Mutations at the interface of a minibinder with a Pyrodictium DUF429 protein

The starting design was a helical minibinder of 92 residues, modelled with its second and third helices against a DUF429 domain-containing protein from Pyrodictium.

Target sequence: MPCFAGVDLAASPRRPSGVAIVCTTSPTEHLHIKRLTMLYSDAEITELILRDHARMVAIDAPLSLPPEGQGFRNVERQLLSLGGRLLPLTLSSMRKLALRAIKLKEALEKAGVVVIETHPSSVLRIADCSYIDVCNLFGLHLPREASRHEEDALVAALVAFCATRDCGYRVEGSDGAIYVLRPGICRTLSSFSTRF

Starting binder sequence: SAERLAREFERIAERLVRRASPENRTLGFFARNFLAAFRRLLRRIAASSRSDSEKERMIREEFARFLVRLARLIYFFAEAERERRRRRRRSQ

Co-folded model of the target and the binder:
Amino acid sequence: MPCFAGVDLAASPRRPSGVAIVCTTSPTEHLHIKRLTMLYSDAEITELILRDHARMVAIDAPLSLPPEGQGFRNVERQLLSLGGRLLPLTLSSMRKLALRAIKLKEALEKAGVVVIETHPSSVLRIADCSYIDVCNLFGLHLPREASRHEEDALVAALVAFCATRDCGYRVEGSDGAIYVLRPGICRTLSSFSTRF
Amino acid sequence: SAERLAREFERIAERLVRRASPENRTLGFFARNFLAAFRRLLRRIAASSRSDSEKERMIREEFARFLVRLARLIYFFAEAERERRRRRRRSQ
Repeated sequence: MPCFAGVDLAASPRRPSGVAIVCTTSPTEHLHIKRLTMLYSDAEITELILRDHARMVAIDAPLSLPPEGQGFRNVERQLLSLGGRLLPLTLSSMRKLALRAIKLKEALEKAGVVVIETHPSSVLRIADCSYIDVCNLFGLHLPREASRHEEDALVAALVAFCATRDCGYRVEGSDGAIYVLRPGICRTLSSFSTRF
Repeated sequence: SAERLAREFERIAERLVRRASPENRTLGFFARNFLAAFRRLLRRIAASSRSDSEKERMIREEFARFLVRLARLIYFFAEAERERRRRRRRSQ
């Protein structure tokens, strides 16, 4: 049963990070939510991802740093040009987040997990989706009302699911890649949009 | 009857989804999600307390919406494939 994870990483392990895992019951059937939770430490996050055998993890955090003195990487500028929104890496909290994310990525890759970078609020803007619309599009049944961190983690998990599929889009720059959903996928494929 | 009409449209929709998805697994995934949502709507309409003629009208409207949605899906992934081919040619 293939599983895909998303992490809305906090800058510090003292604050909660959102973690979502979605799985298919068969290659061509339903996608379902296996995990939707909040965790604190890198060890907790890594352990859950490995336990559930996630093939790919999308992390909502920068997985590299820009050249010294710059606020944005080239790939981030490409994301902005598509309609994304990002905070600059000149902010100390963003640099702390990036350093944590790079360490987490290295640990996961060492364990054989493919790790990609995403940015859920930019994903939703580029796909032209509300959170509810994207869940409906992917046929997800939410088990309960979710926190913002869990919502962002779930969107990241959907990006991981789409990363090797036609529903994904890879934003490329000289310094890396950021993964999103295909631009306009919700506007095109959703006949009804309910924004609450 | 509304129940008979619903079963007929569900069978047609299933056939259309099977025919639409054989070469693209991602298209197939979304098409099956659309089919499942359509089935749930039809069953809810059939189980409602509305008149049989109202139910039939609603079922026909939902089937028309499903057909449009499926057509958009096919077009979307056809465009995605064309874009992918253009990017490969430019990079060669």

On the second helix, Phe29, Phe30 and Phe34 lay against a hydrophobic patch formed by target Leu31, Leu137, Phe138, Phe161 and Cys167. The third helix ran along target Arg182 to Leu189, with salt bridges from Glu83 to target Arg182 and from Arg84 to target Asp166. All structures and changes in binding were computed, and none was measured in the laboratory. Each mutant was compared with the best design up to that point, called the parent.

The first mutant combined F29Y and F34G. Phe29 had rested on target Leu31, Phe138 and Phe161, and Phe34 on target Leu137. Introduced into this binder, the pair was a large setback for predicted binding. Tyr29 hydrogen-bonded to the backbone of target Phe138 but left Phe161, while Gly34 made no lasting contact. Lost hydrophobic packing, or glycine's tendency to loosen a helix, may have been responsible.

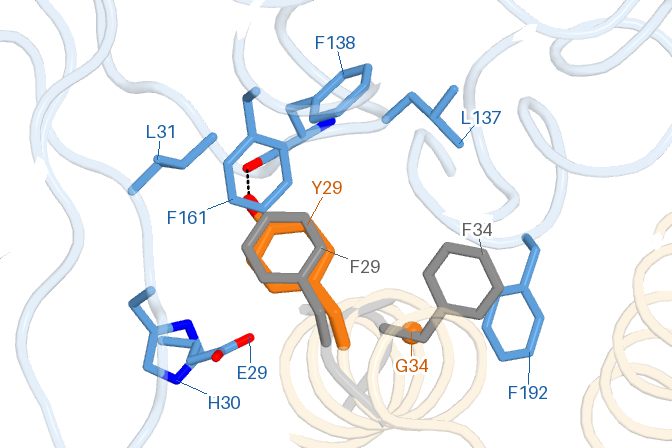
F29Y and F34G near target Leu31, Leu137, Phe138 and Phe161, with old side chains in gray, new ones in orange and target residues in blue. Throughout, dashed lines are the polar contacts of just the one model drawn; a bond that most other predictions lack is treated as absent in the text.

A37L and A80V replaced two alanines, of which Ala37 had no stable contact and Ala80 lay against target Arg182. For this mutant, predicted binding was higher, and it became the parent. Leu37 grazed target Leu189, and Val80 reached both Asp166 and Arg182. Binder Phe30 and Phe34 gained packing on target Ile185 and Thr188, respectively, although some contacts elsewhere lapsed. The larger side chains probably filled spare room, but their contributions could not be separated.

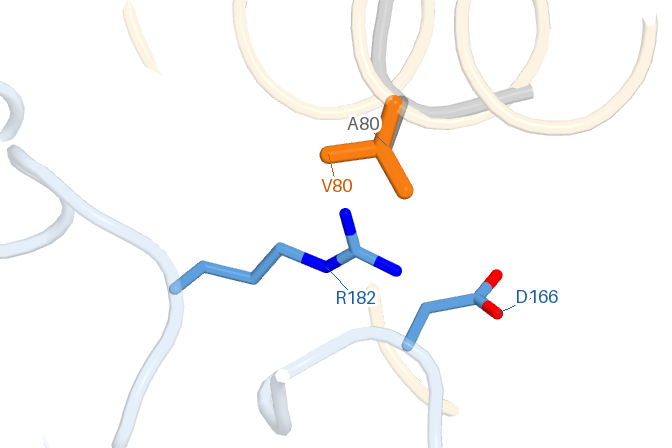
A80V beside target Asp166 and Arg182.

R32E and R87Y changed Arg32, which hydrogen-bonded to the backbone of target Thr28, and Arg87, which only brushed target Tyr169 and Arg170. Compared with the parent, the mutant was predicted to preserve affinity and was not carried forward. Neither new residue held a contact, suggesting that both arginines were dispensable.

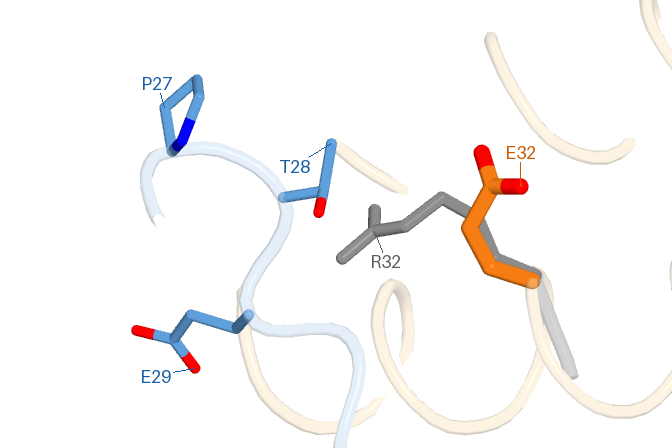
R32E near target Pro27, Thr28 and Glu29.

F34H and F76M altered Phe34, which packed against target Leu137, Thr188 and Leu189, and Phe76, which covered target Arg182, Gly184, Ile185 and Thr188. The mutant was likely a poorer binder than the parent. His34 hydrogen-bonded to the backbone of Thr188 but left Leu137, and Met76 retained only Ile185 and Thr188. The new polar bond apparently did not repay the lost packing.

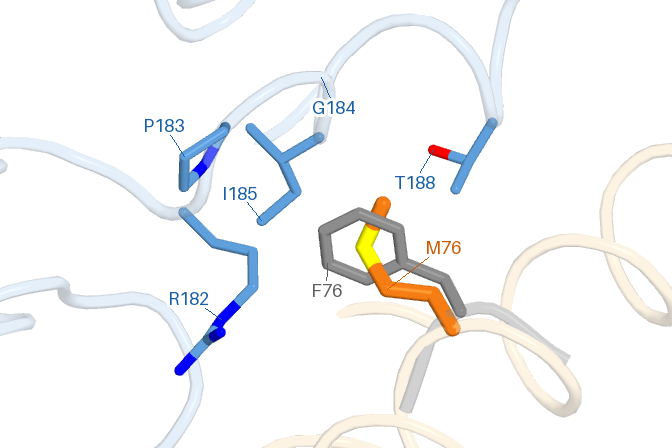
F76M against the target segment from Arg182 to Thr188.

In the parent of F30Y and R69Y, Phe30 sat among target Leu137, Phe138, Cys167 and Ile185, and Arg69 lay on target Leu189 and bonded to its backbone. Together, the mutations were a major setback for predicted binding. No reliable pose emerged, so the cause was uncertain. A hydroxyl at position 30 may have suited its nonpolar surroundings poorly, or tyrosine may have been unable to replace the arginine's hydrogen bond.

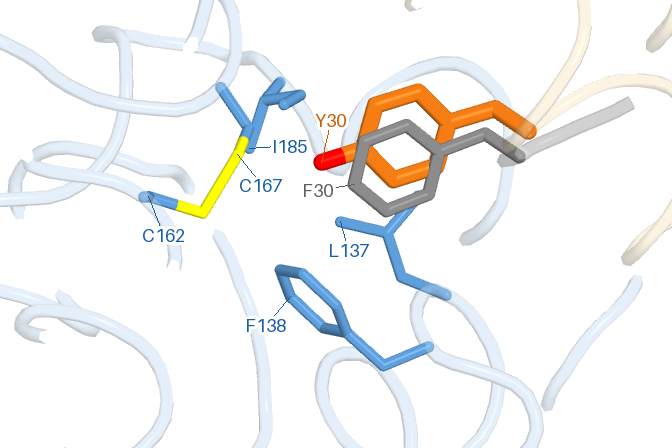
F30Y among target Leu137, Phe138, Cys162, Cys167 and Ile185.

N24K and F77H both concerned target Asp166, which the loop residue Asn24 touched lightly and Phe77 packed against. For this pair, computed binding was much lower. Lys24 found no steady partner and His77 only skimmed Asp166, while binder Arg69 lost its hold on target Leu189. The third helix may have settled differently, though neither mutation could be blamed alone.

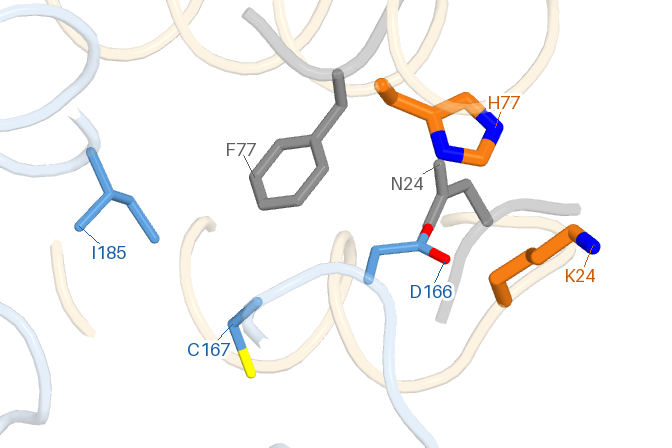
F77H and N24K near target Asp166, Cys167 and Ile185.

F34I and R72K came next. Phe34 spanned target Leu137, Thr188 and Leu189, and Arg72 lay on target Thr188 and bonded to the backbone of Ser190. The mutant was predicted to retain the parent's affinity and was set aside. Ile34 made only glancing contact with Leu189, and Lys72 kept Thr188 without the hydrogen bond. Preserving hydrophobic character at one position and positive charge at the other seemed to suffice.

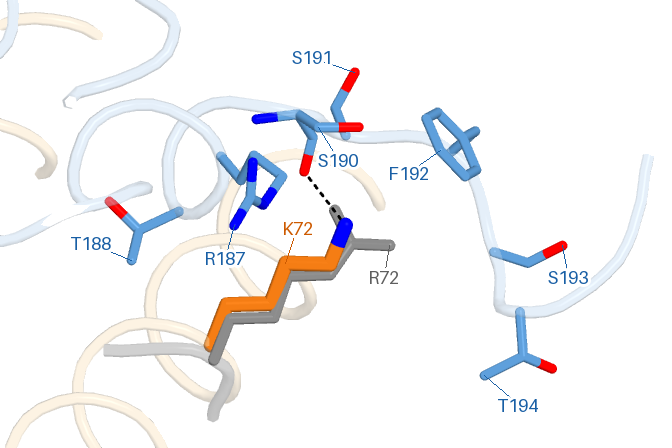
R72K along the target segment from Arg187 to Thr194.

T26E and R65Q replaced Thr26, which packed against target Asp166 and Cys167 and bonded to the Asp166 backbone, and Arg65, which just reached target Ser191. This mutant was likely a better binder than the parent, and took its place. Glu26 packed against target Arg165 and Asp166 and bonded to the backbones of both Asp166 and Cys167. Gln65 settled on target Ser191 and Phe192, and binder Arg69 gained a hydrogen bond to Ser191. Together these gains plausibly outweighed the repulsion between Glu26 and Asp166.

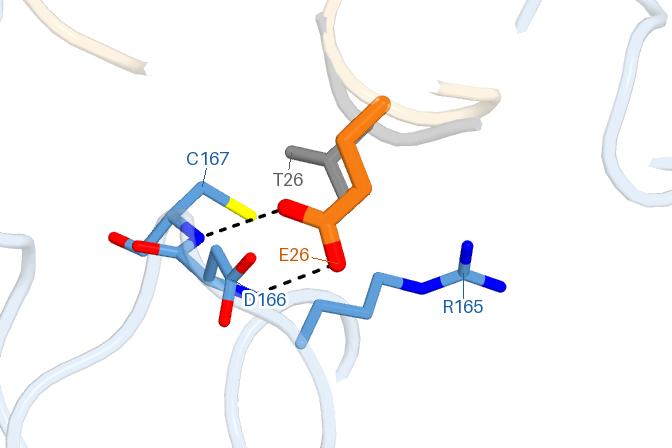
T26E beside target Arg165, Asp166 and Cys167.

R32I and R72F removed the bond from Arg32 to the backbone of target Thr28 and replaced Arg72, which lay on target Thr188 and Ser190 and bonded to the latter's backbone. Introduced into the new parent, they were a severe setback for predicted binding. The complex could not be modelled with confidence. Since position 32 had tolerated glutamate, suspicion fell mainly on the rigid, uncharged ring at position 72.

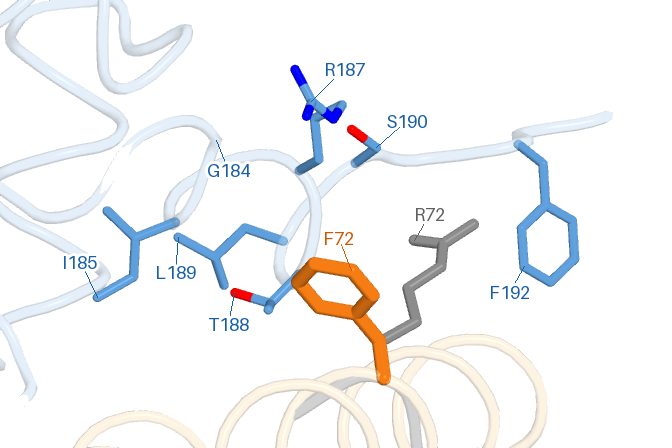
R72F laid onto the parent's pose, near target Arg187, Thr188, Leu189 and Ser190.

L73H and R87L changed Leu73, which rested on target Thr188, and Arg87, which by then had no persistent contact. Predicted binding for this mutant was far lower. The binder adopted a different pose, with His73 grazing target Arg55 and Gly112 and Leu87 against target Pro27. Position 87 had accepted tyrosine, so a polar ring at the nonpolar position 73 was the likelier cause.

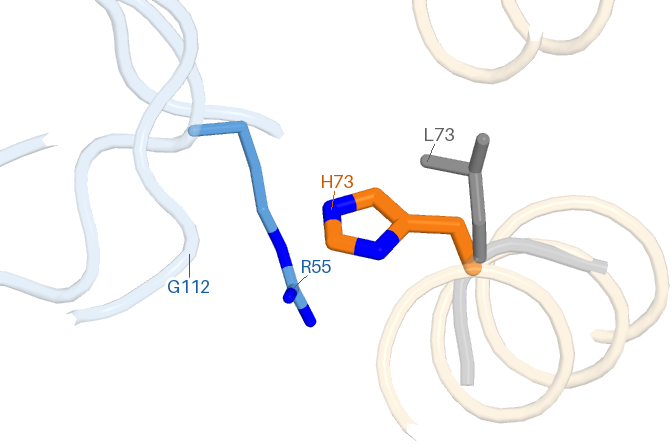
L73H near target Arg55 and Gly112, with the parent laid onto the mutant's pose.

Q65V and V80M revisited Gln65, on target Ser191 and Phe192, and Val80, on target Asp166 and Arg182. Relative to the parent, they were expected to preserve affinity, and the parent was kept. Val65 held only Ser191, while Met80 retained both partners. Several neighbouring contacts lapsed, including the bond from binder Arg69 to Ser191, which suggested some latitude in this part of the interface.

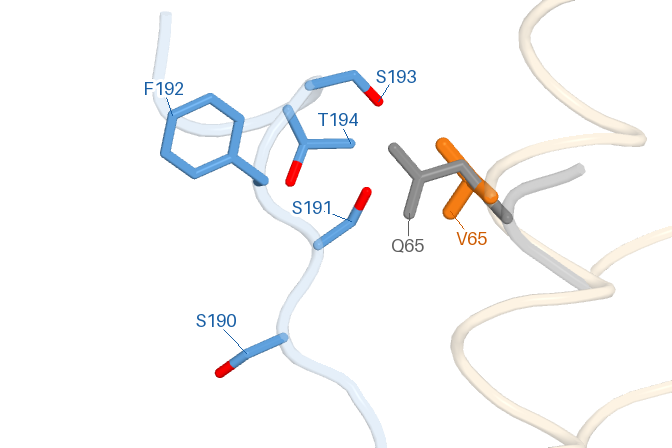
Q65V beside target Ser190 to Thr194.

R57K and E83R involved Arg57, in slight contact with target Arg195 and Phe196, and Glu83, now only in slight contact with target Arg182. The mutant was likely on par with the parent and was not adopted. Neither new side chain engaged the target consistently. Even the charge reversal was tolerated, presumably because these positions lay at the rim.

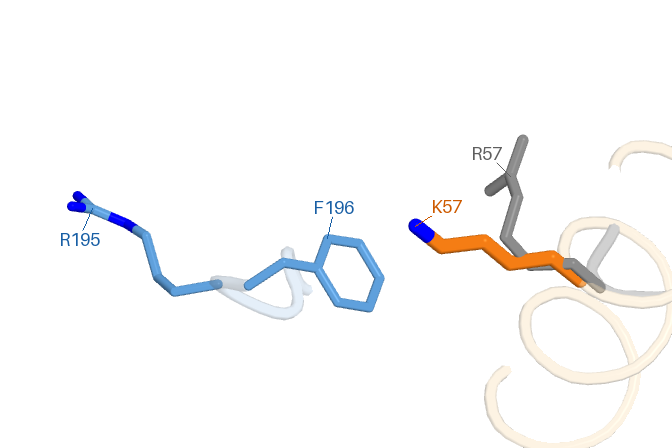
R57K near target Arg195 and Phe196.

F76L and R84M replaced the ring covering target Arg182, Gly184, Ile185 and Thr188 and the arginine paired with target Asp166. The pair was a neutral change for predicted binding, and the parent stood. Leu76 kept Ile185 and Thr188, Met84 only brushed Asp166 and Arg182, and binder Glu83 regained its salt bridge to Arg182, perhaps in compensation. Leu76 held the same partners as Met76 had, hinting that F34H explained the earlier decline.

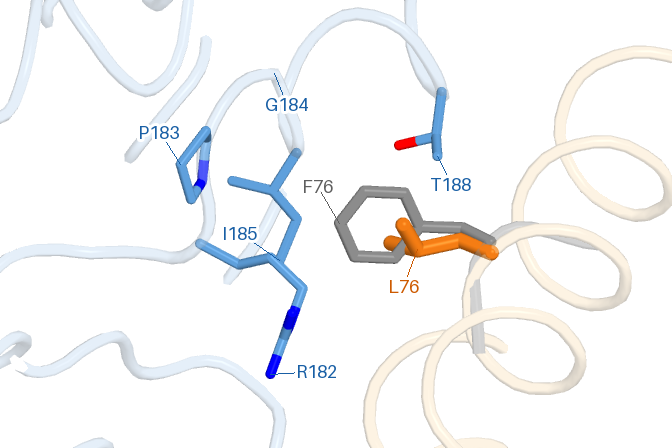
F76L against target Arg182, Pro183, Gly184, Ile185 and Thr188.

F76D and F77L altered the same Phe76, centred on target Ile185 and Thr188, along with Phe77 on target Asp166. For this mutant, modelled binding was sharply lower. The pose changed, with Asp76 bonding to the backbone of target Phe72 and forming a salt bridge with target Arg77, while Leu77 held no contact. A carboxylate was probably costly to bury against Ile185, although losing the binder's Phe77 may also have mattered.

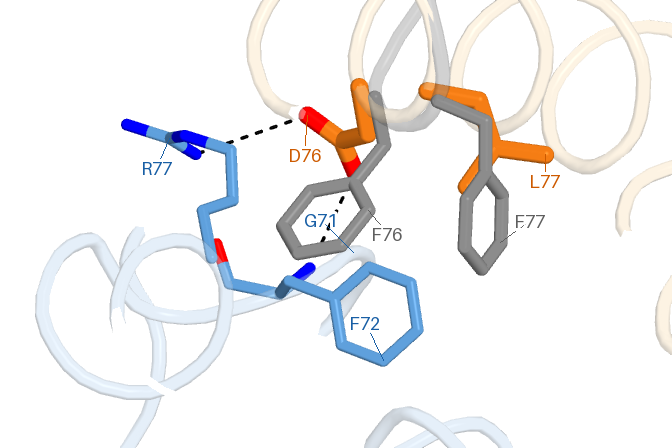
F76D and F77L near target Gly71, Phe72 and Arg77, with the parent laid onto the mutant's pose.

N33V and R40N changed two polar residues. Asn33 bonded to the backbones of target Leu137 and Phe138, and Arg40 to target Asn136 and His141. The mutant was predicted to reduce affinity greatly. Val33 lay against target Phe138 and Gly139 without hydrogen bonds, Asn40 lost steady contact, and binder Arg69 let go of target Leu189 and Ser191. Valine's nonpolar side chain and asparagine's shorter reach probably dismantled a network that positioned the binder.

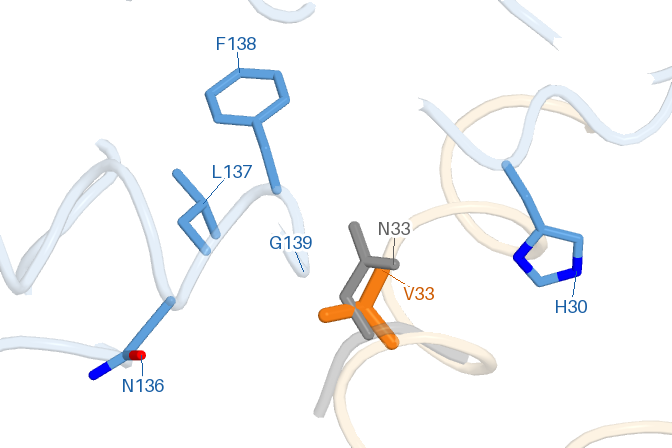
N33V near target His30 and Asn136 to Gly139.

F34I and R72D replaced Phe34, on target Leu137, Thr188 and Leu189, and Arg72, on target Thr188 and Ser190. The result was likely a far poorer binder than the parent. No dependable pose was found. Because F34I had been tolerated alongside R72K, albeit in an earlier parent, the aspartate was the probable cause, being short and unable to donate a hydrogen bond to the target backbone.

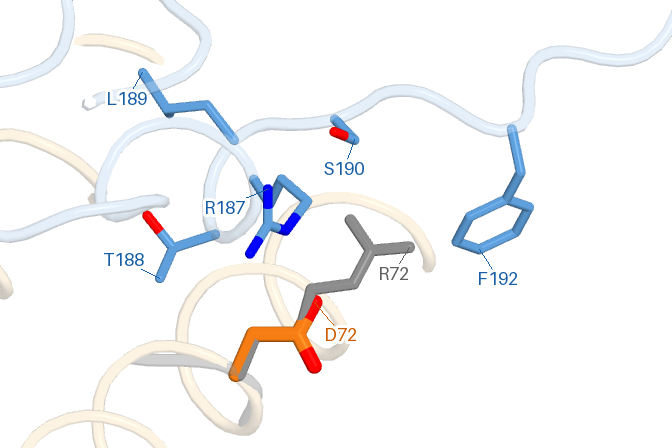
R72D laid onto the parent's pose, near target Arg187 to Ser190 and Phe192.

The best design overall carried T26E, A37L, R65Q and A80V. It had a confidently modelled interface and was predicted to bind far better than the starting design.

Final binder sequence: SAERLAREFERIAERLVRRASPENRELGFFARNFLALFRRLLRRIAASSRSDSEKERMIREEFAQFLVRLARLIYFFAEVERERRRRRRRSQ

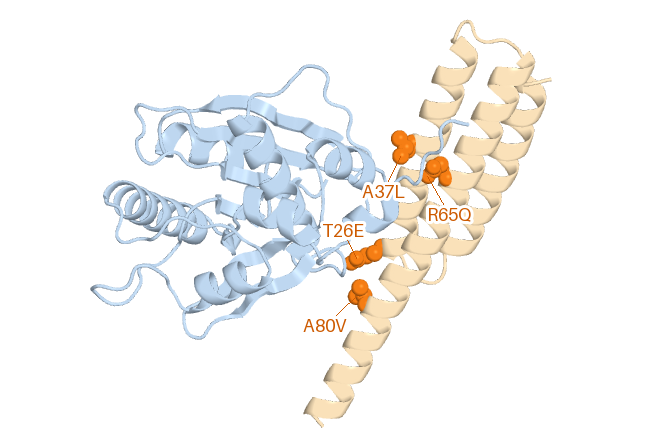
The final complex, with the target in pale blue, the binder in pale orange and the side chains that differ from the start as orange spheres.

Because mutations came in pairs, preferences at single positions remained inferences. The predictions favored hydrophobic binder residues over the target's nonpolar surface: Phe29 and Phe30 around target Phe138, phenylalanine or isoleucine at 34, Leu73 on target Thr188, and phenylalanine or leucine at 76 over target Ile185. They also favored keeping Phe77, with leucine at 37 and valine or methionine at 80 in place of alanine.

Around this core, the predictions favored side chains able to bond to the target, especially its backbone: Glu26 at target Asp166 and Cys167, Asn33 at Leu137 and Phe138, Arg40 at Asn136 and His141, and Arg69 at Leu189. Position 72 suited a long, positively charged residue, and position 65 accepted glutamine or valine, while positions 32, 57, 83, 84 and 87 each tolerated a substitution. The predictions disfavored polar groups or glycine in the hydrophobic core, aromatic or acidic replacements for Arg72, and removal of the hydrogen bonds from Asn33 and Arg40 together.